Target, SpaA-like prealbumin fold domain-containing protein from Listeria grayi: MTKGLLPGKYTIIETKAPPGYLRNTTAQNIIITENSLKPLEIVMINKPILGSVELIKKDAAAASKKLKGAEFKLLSKDGKTLKPQLLTDKEGKIIVRDLLPGEYIFKETKAPKGYLLSKVPLAFTIESNQTKTIKLIALNKKIKKKG

Starting antibody Fv, numbered sequentially along each chain: VH: QVQLQQSGPGLVKPSGTLSLTCAVSGASVTSYFWWSWVRQSPGRGLEWIGGIDGDRDTLYSPSLKSRVTMSVDQPKNQFSLHLTSVTAADTAVYYCARWTRNNNYWGQGTLVTVSS VL: DIQLTQSPSSLSVSVGDRVTITCRASQAIGLYLAWYQQKPGKAPKLLLYAADFLQSGVPSRFSGSGSGTDFTLTISSLQPEDFATYYCQHYDDLPFFGGGTKVEIK

All structures and binding outcomes below were computed rather than measured.

## Design 1

The predicted binding call for heavy-chain R98Y/T100K was a large loss against the starting antibody, which remained the template. In the template's CDR-H3, Arg98 formed a salt bridge with target Glu103, and Thr100 rested against target Pro121 and Ala123. The variant could not be placed reliably on the target. Tyrosine cannot supply the positive charge, and lysine may have been too long for the threonine site, but the two effects were not separated.

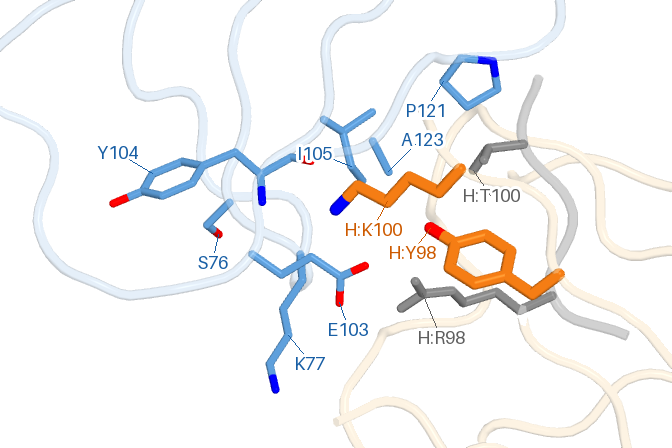
Heavy-chain R98Y/T100K is overlaid on the template's pose near target Glu103, Pro121 and Ala123, with old side chains gray, new ones orange and target residues blue. Throughout, dashed lines are the polar contacts of just the one model drawn; the text counts only contacts that most of the models share.

## Design 2

The modelled effect on affinity of heavy-chain Y32K/T100V with light-chain Y32S was detrimental. Heavy-chain Lys32 kept the tyrosine's contact with target Leu75 but lost that with Lys107, possibly through charge repulsion. Heavy-chain Val100 still met target Pro121 and Ala123. Light-chain Ser32 only grazed target Ala60 and Leu139, which the larger tyrosine had covered, and heavy-chain Arg101 lost its hydrogen bond to target Ser118. The template was retained.

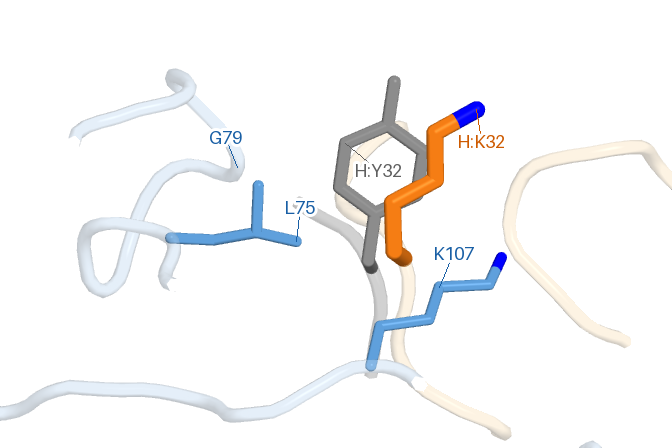
Heavy-chain Y32K is shown with target Leu75, Gly79 and Lys107.

## Design 3

When heavy-chain F33Y was introduced, binding was predicted to improve, and this design became the template. The new CDR-H1 tyrosine lay against target Lys77 and Ile105 just as phenylalanine had, so its own contacts did not explain the gain. Elsewhere, heavy-chain Arg101 gained a hydrogen bond to the backbone of target Val120, while light-chain Asp92 lost its packing against target Lys141. The added hydroxyl may have shifted the fit slightly.

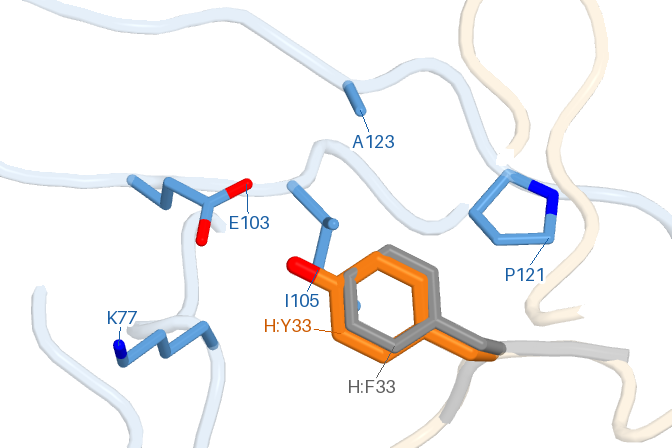
Heavy-chain F33Y is shown with target Lys77, Glu103 and Ile105.

## Design 4

The computed call for heavy-chain G26S/N102V was a large loss of binding, and neither change was kept. In the template, CDR-H1 Gly26 hydrogen-bonded through its backbone to target Lys77, while CDR-H3 Asn102 contacted target Leu122 and hydrogen-bonded to the backbone of Ala123. No dependable complex emerged for the variant. Valine's lack of a hydrogen-bonding side chain, or the loss of glycine's backbone freedom, could have been responsible.

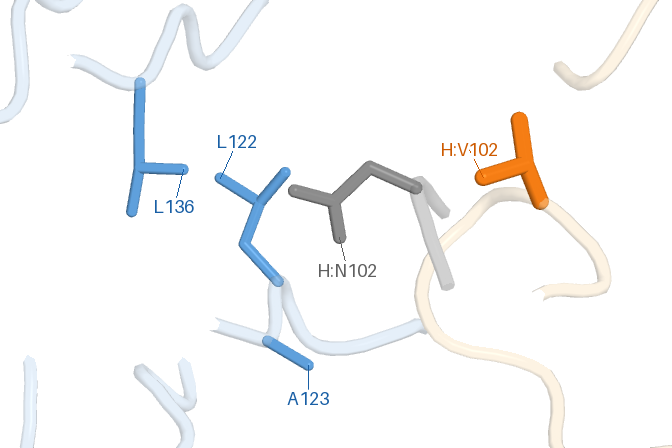
Heavy-chain N102V is overlaid on the template's pose beside target Leu122, Ala123 and Leu136.

## Design 5

The expected effect on affinity of heavy-chain Y32G with light-chain F53V was beneficial, and both entered the template. Heavy-chain Tyr32 had leaned on target Leu75 and Lys107, whereas glycine only brushed Leu75, Gly79, Ile105 and Pro121. In CDR-L2, Val53 kept the contact with target Ile137 but gave up Lys135. Light-chain Leu31 also lost its packing against target Ala60, while a salt bridge appeared between heavy-chain Asp57 and target Lys119. Removing bulk may have let the loops settle differently, although neither change could be credited alone.

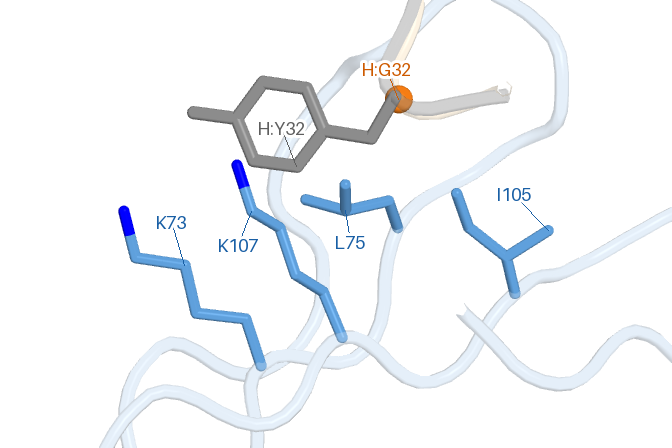
Heavy-chain Y32G is shown with target Leu75, Ile105 and Lys107.

## Design 6

With heavy-chain D57Y/N104Q and light-chain Y32F introduced, modelled binding improved, and all three were carried forward. In CDR-H2, Tyr57 replaced the salt bridge to target Lys119 with a hydrogen bond and packing, consistent with a ring lying along the lysine's hydrocarbon stem. In CDR-L1, Phe32 retained target Ala60 and Leu139 and also reached Lys141. Heavy-chain residue 104 had no persistent target contact before or after.

Light-chain Tyr49 and Ala50 gained contacts with target Leu122 and Leu139, respectively, while heavy-chain Arg101 lost its hydrogen bonds to target Ser118 and Val120. Added nonpolar packing appeared to outweigh the polar losses.

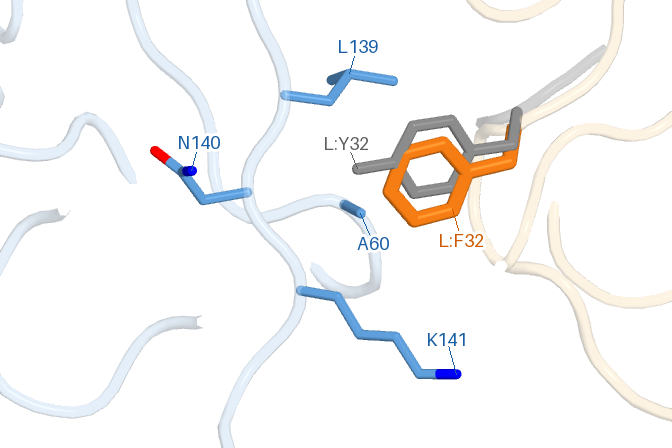
Light-chain Y32F is shown with target Ala60, Leu139 and Lys141.

## Design 7

The predicted binding call for heavy-chain Y105H with light-chain G30E/Y49P was a large loss, so the template stood. Light-chain Tyr49, a framework residue, had covered target Leu122 and Ile137 and hydrogen-bonded to the Ile137 backbone. Heavy-chain Tyr105 had only skimmed target Glu103, as light-chain Gly30 had target Ala60 and Ala61. The variant's placement was uncertain. Proline was a plausible cause, since it lacks tyrosine's reach and can distort a strand, but it was not tested alone.

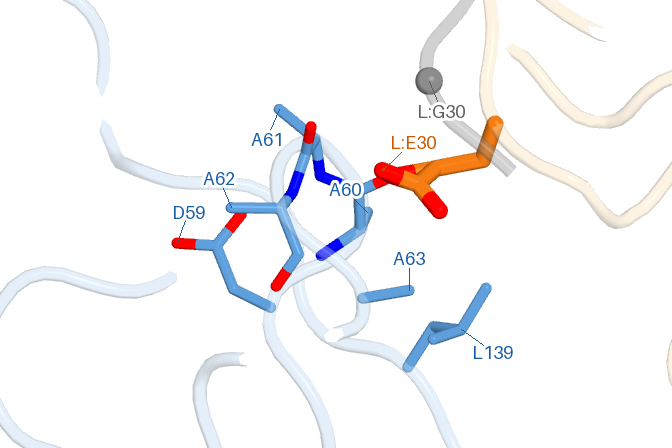
Light-chain G30E is shown with target Asp59, Ala60 and Ala61.

## Design 8

Essentially no effect on affinity was expected from heavy-chain N103S. Asparagine and serine both made only marginal contact with target Ala123, suggesting that this CDR-H3 position contributed little directly and could accept a smaller polar residue. The template kept asparagine.

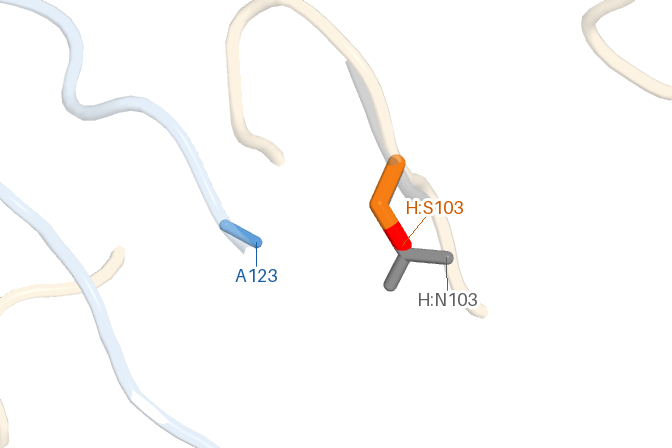
Heavy-chain N103S is shown with target Ala123.

## Design 9

When light-chain Y49E was introduced, binding was predicted to weaken sharply, and the change was dropped. No reliable bound arrangement was found. Glutamate removed the ring that had covered target Leu122 and Ile137, together with the hydroxyl suited to bonding the Ile137 backbone. A charge was probably also costly to bury on this hydrophobic patch. Loss of the same tyrosine could have accounted for design 7.

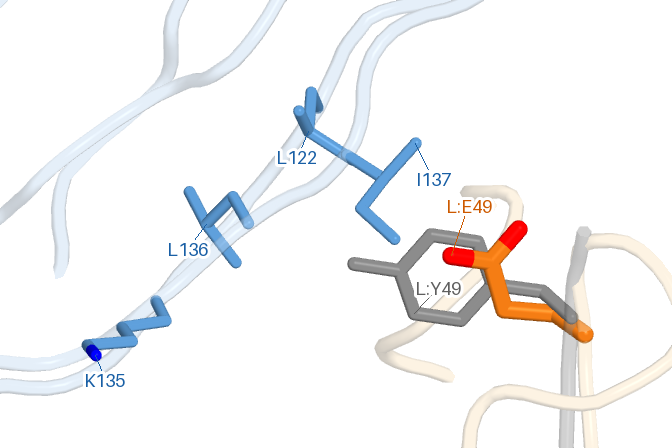
Light-chain Y49E is shown with target Leu122, Lys135 and Ile137.

## Design 10

The modelled call for heavy-chain T100I was a large loss of binding, and threonine stayed. It had fitted against target Pro121 and Ala123, whereas the isoleucine variant gave no trustworthy complex. Isoleucine is branched like threonine but is larger and has no hydroxyl, so either crowding or lost polarity could have unsettled CDR-H3.

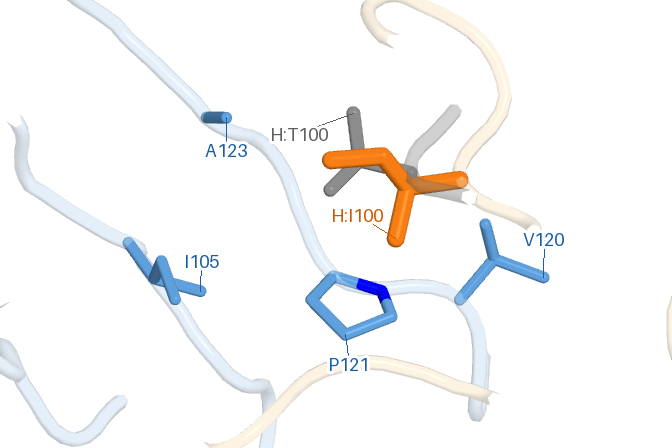
Heavy-chain T100I is shown with target Ile105, Pro121 and Ala123.

## Design 11

The computed effect on affinity of heavy-chain Y33R/N103Y with light-chain L31S was strongly detrimental, and none was adopted. Heavy-chain Tyr33 had rested on target Lys77 and Ile105, and light-chain Leu31 on target Ala63 and Leu139, with a backbone hydrogen bond to Ala60. The variant's binding mode was unresolved. Arginine may have been repelled by target Lys77, serine offered less nonpolar surface, and tyrosine may have been too bulky where heavy-chain Asn103 had grazed target Ala123.

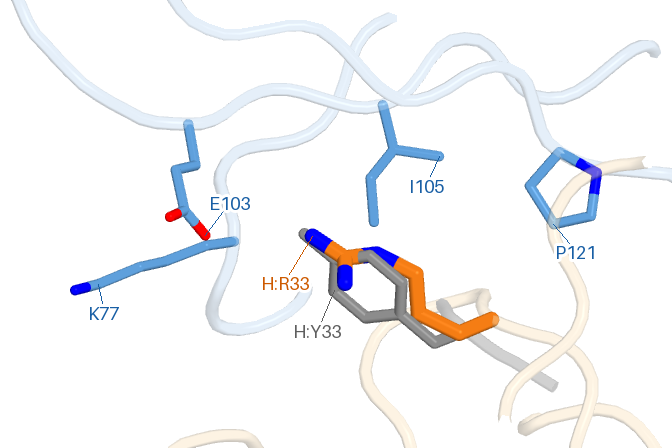
Heavy-chain Y33R is shown with target Lys77, Glu103 and Ile105.

## Design 12

With heavy-chain S31Y and light-chain Y91V introduced, predicted binding weakened, leaving the template unchanged. In CDR-H1, Ser31 had contacted target Asp78, whereas tyrosine lay against Leu75 and Lys107 instead. In CDR-L3, Val91 lost the tyrosine's faint contact with target Leu139. Heavy-chain Arg101 regained its hydrogen bond to target Ser118, but heavy-chain Tyr57 no longer packed against target Lys119. The new ring occupied the patch vacated in design 5 and may have reversed part of that adjustment, though its effect was not isolated.

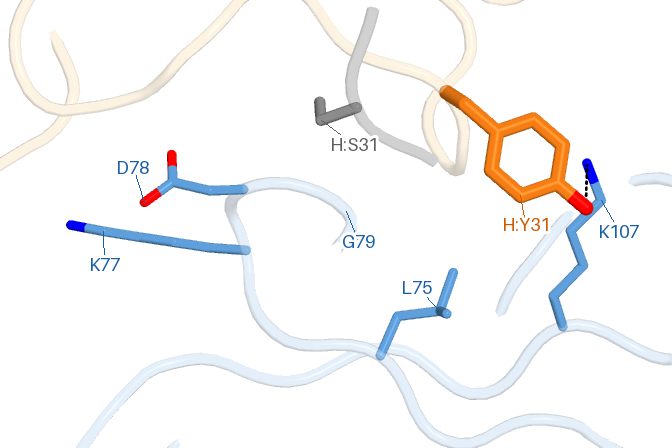
Heavy-chain S31Y is shown with target Leu75, Asp78 and Lys107.

## Design 13

The predicted binding call for heavy-chain Y33F/R98L was a large loss, and the pair was discarded. Phe33 kept the contacts with target Lys77 and Ile105, but Leu98 lost the salt bridge to Glu103 and found no lasting partner. Heavy-chain Trp34 and Tyr57 also lost contacts around target Lys119 and Val120. Gains elsewhere, including heavy-chain Tyr105 against target Glu103, did not compensate. The missing charge pair probably mattered, as it may have in design 1, but Y33F also undid the favorable change of design 3.

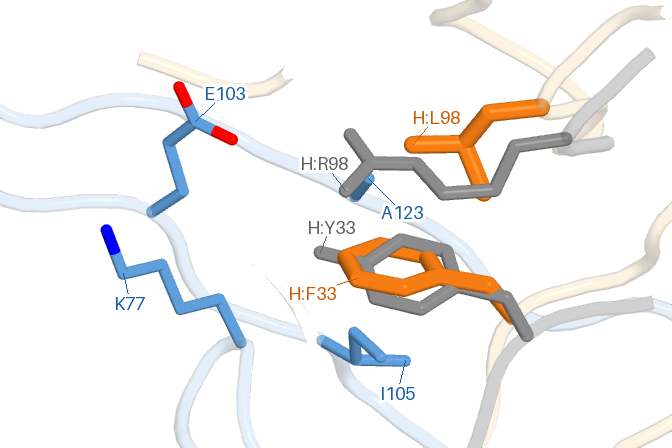
Heavy-chain Y33F/R98L is shown with target Lys77, Glu103 and Ile105.

## Design 14

The expected effect on affinity of heavy-chain T100V was strongly detrimental, and the template was kept. The variant could not be positioned with confidence. Valine nearly matches threonine in size, so the missing hydroxyl seemed a likelier cause than bulk, although threonine showed only packing against target Pro121 and Ala123. Valine had preserved those contacts in design 2, suggesting that its effect depended on the surrounding sequence.

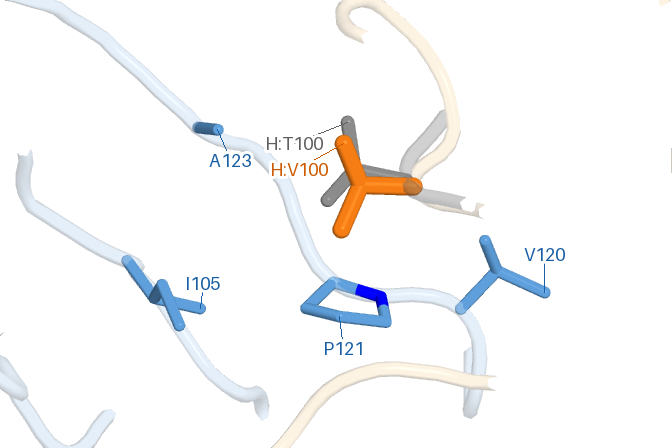
Heavy-chain T100V is shown with target Ile105, Pro121 and Ala123.

## Design 15

When heavy-chain W34E/Y57W was introduced, modelled binding weakened greatly, and neither change was retained. Trp34 in CDR-H1 had covered target Val120 and hydrogen-bonded to the Lys119 backbone, whereas glutamate scarcely reached Val120. Trp57 kept only a glancing contact with target Lys119, losing the tyrosine's hydrogen bond. The salt bridge from heavy-chain Asp55 to target Lys107 and the contact of light-chain Tyr49 with target Leu122 also disappeared. This suggested a wider loosening, despite a restored hydrogen bond from heavy-chain Arg101 to target Ser118.

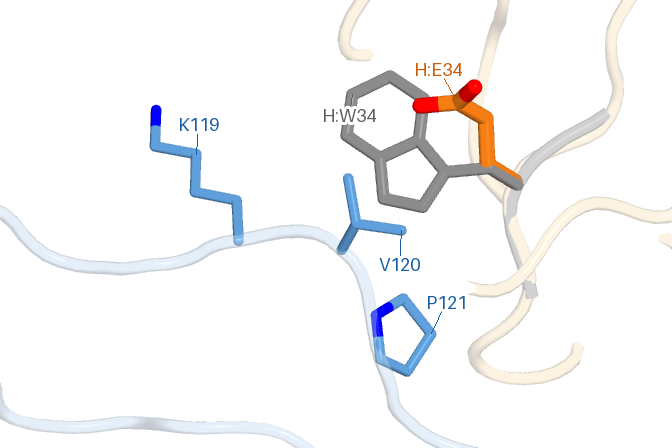
Heavy-chain W34E is shown with target Lys119, Val120 and Pro121.

## Final design and target preferences

Design 6 was the best overall, with a confidently modelled interface and far better predicted binding than the start. It carried heavy-chain Y32G/F33Y/D57Y/N104Q and light-chain Y32F/F53V.

Final sequence: VH: QVQLQQSGPGLVKPSGTLSLTCAVSGASVTSGYWWSWVRQSPGRGLEWIGGIDGDRYTLYSPSLKSRVTMSVDQPKNQFSLHLTSVTAADTAVYYCARWTRNNQYWGQGTLVTVSS VL: DIQLTQSPSSLSVSVGDRVTITCRASQAIGLFLAWYQQKPGKAPKLLLYAADVLQSGVPSRFSGSGSGTDFTLTISSLQPEDFATYYCQHYDDLPFFGGGTKVEIK

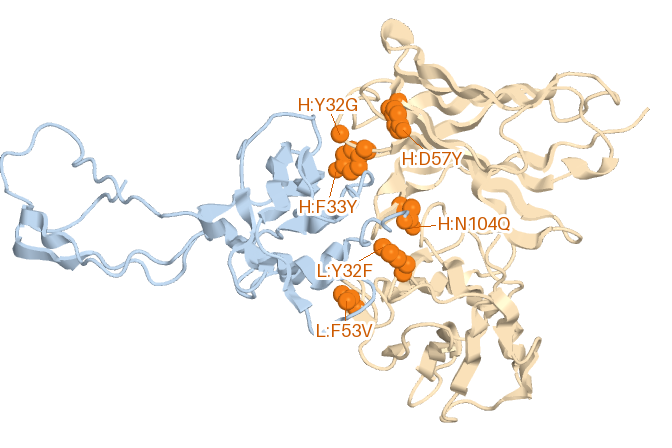
The final complex is shown with the target pale blue, the binder pale orange and side chains that differ from the start as orange spheres.

On the heavy chain, the predictions favored tyrosine at 33 against target Lys77 and Ile105, and tryptophan at 34 with tyrosine at 57 around target Lys119 and Val120. They favored keeping Arg98 opposite target Glu103, and Thr100 and Asn102 along target Pro121 to Ala123. Heavy-chain Arg101 bound the same stretch, while heavy-chain Asp55 and light-chain Asp92 paired with target Lys107 and Lys141, respectively, although these three were never varied.

On the light chain, the predictions favored aromatic or nonpolar side chains: Tyr49 over target Leu122 and Ile137, and Leu31 and Phe32 around target Ala60 and Leu139. Heavy-chain Gly32 and light-chain Val53 were favored as a pair.

The clearest changes to avoid were valine or isoleucine at heavy-chain 100 and glutamate at light-chain 49. Combined changes also argued against removing the charge at heavy-chain 98, the amide at heavy-chain 102, or the rings at heavy-chain 33 and 34 and light-chain 32.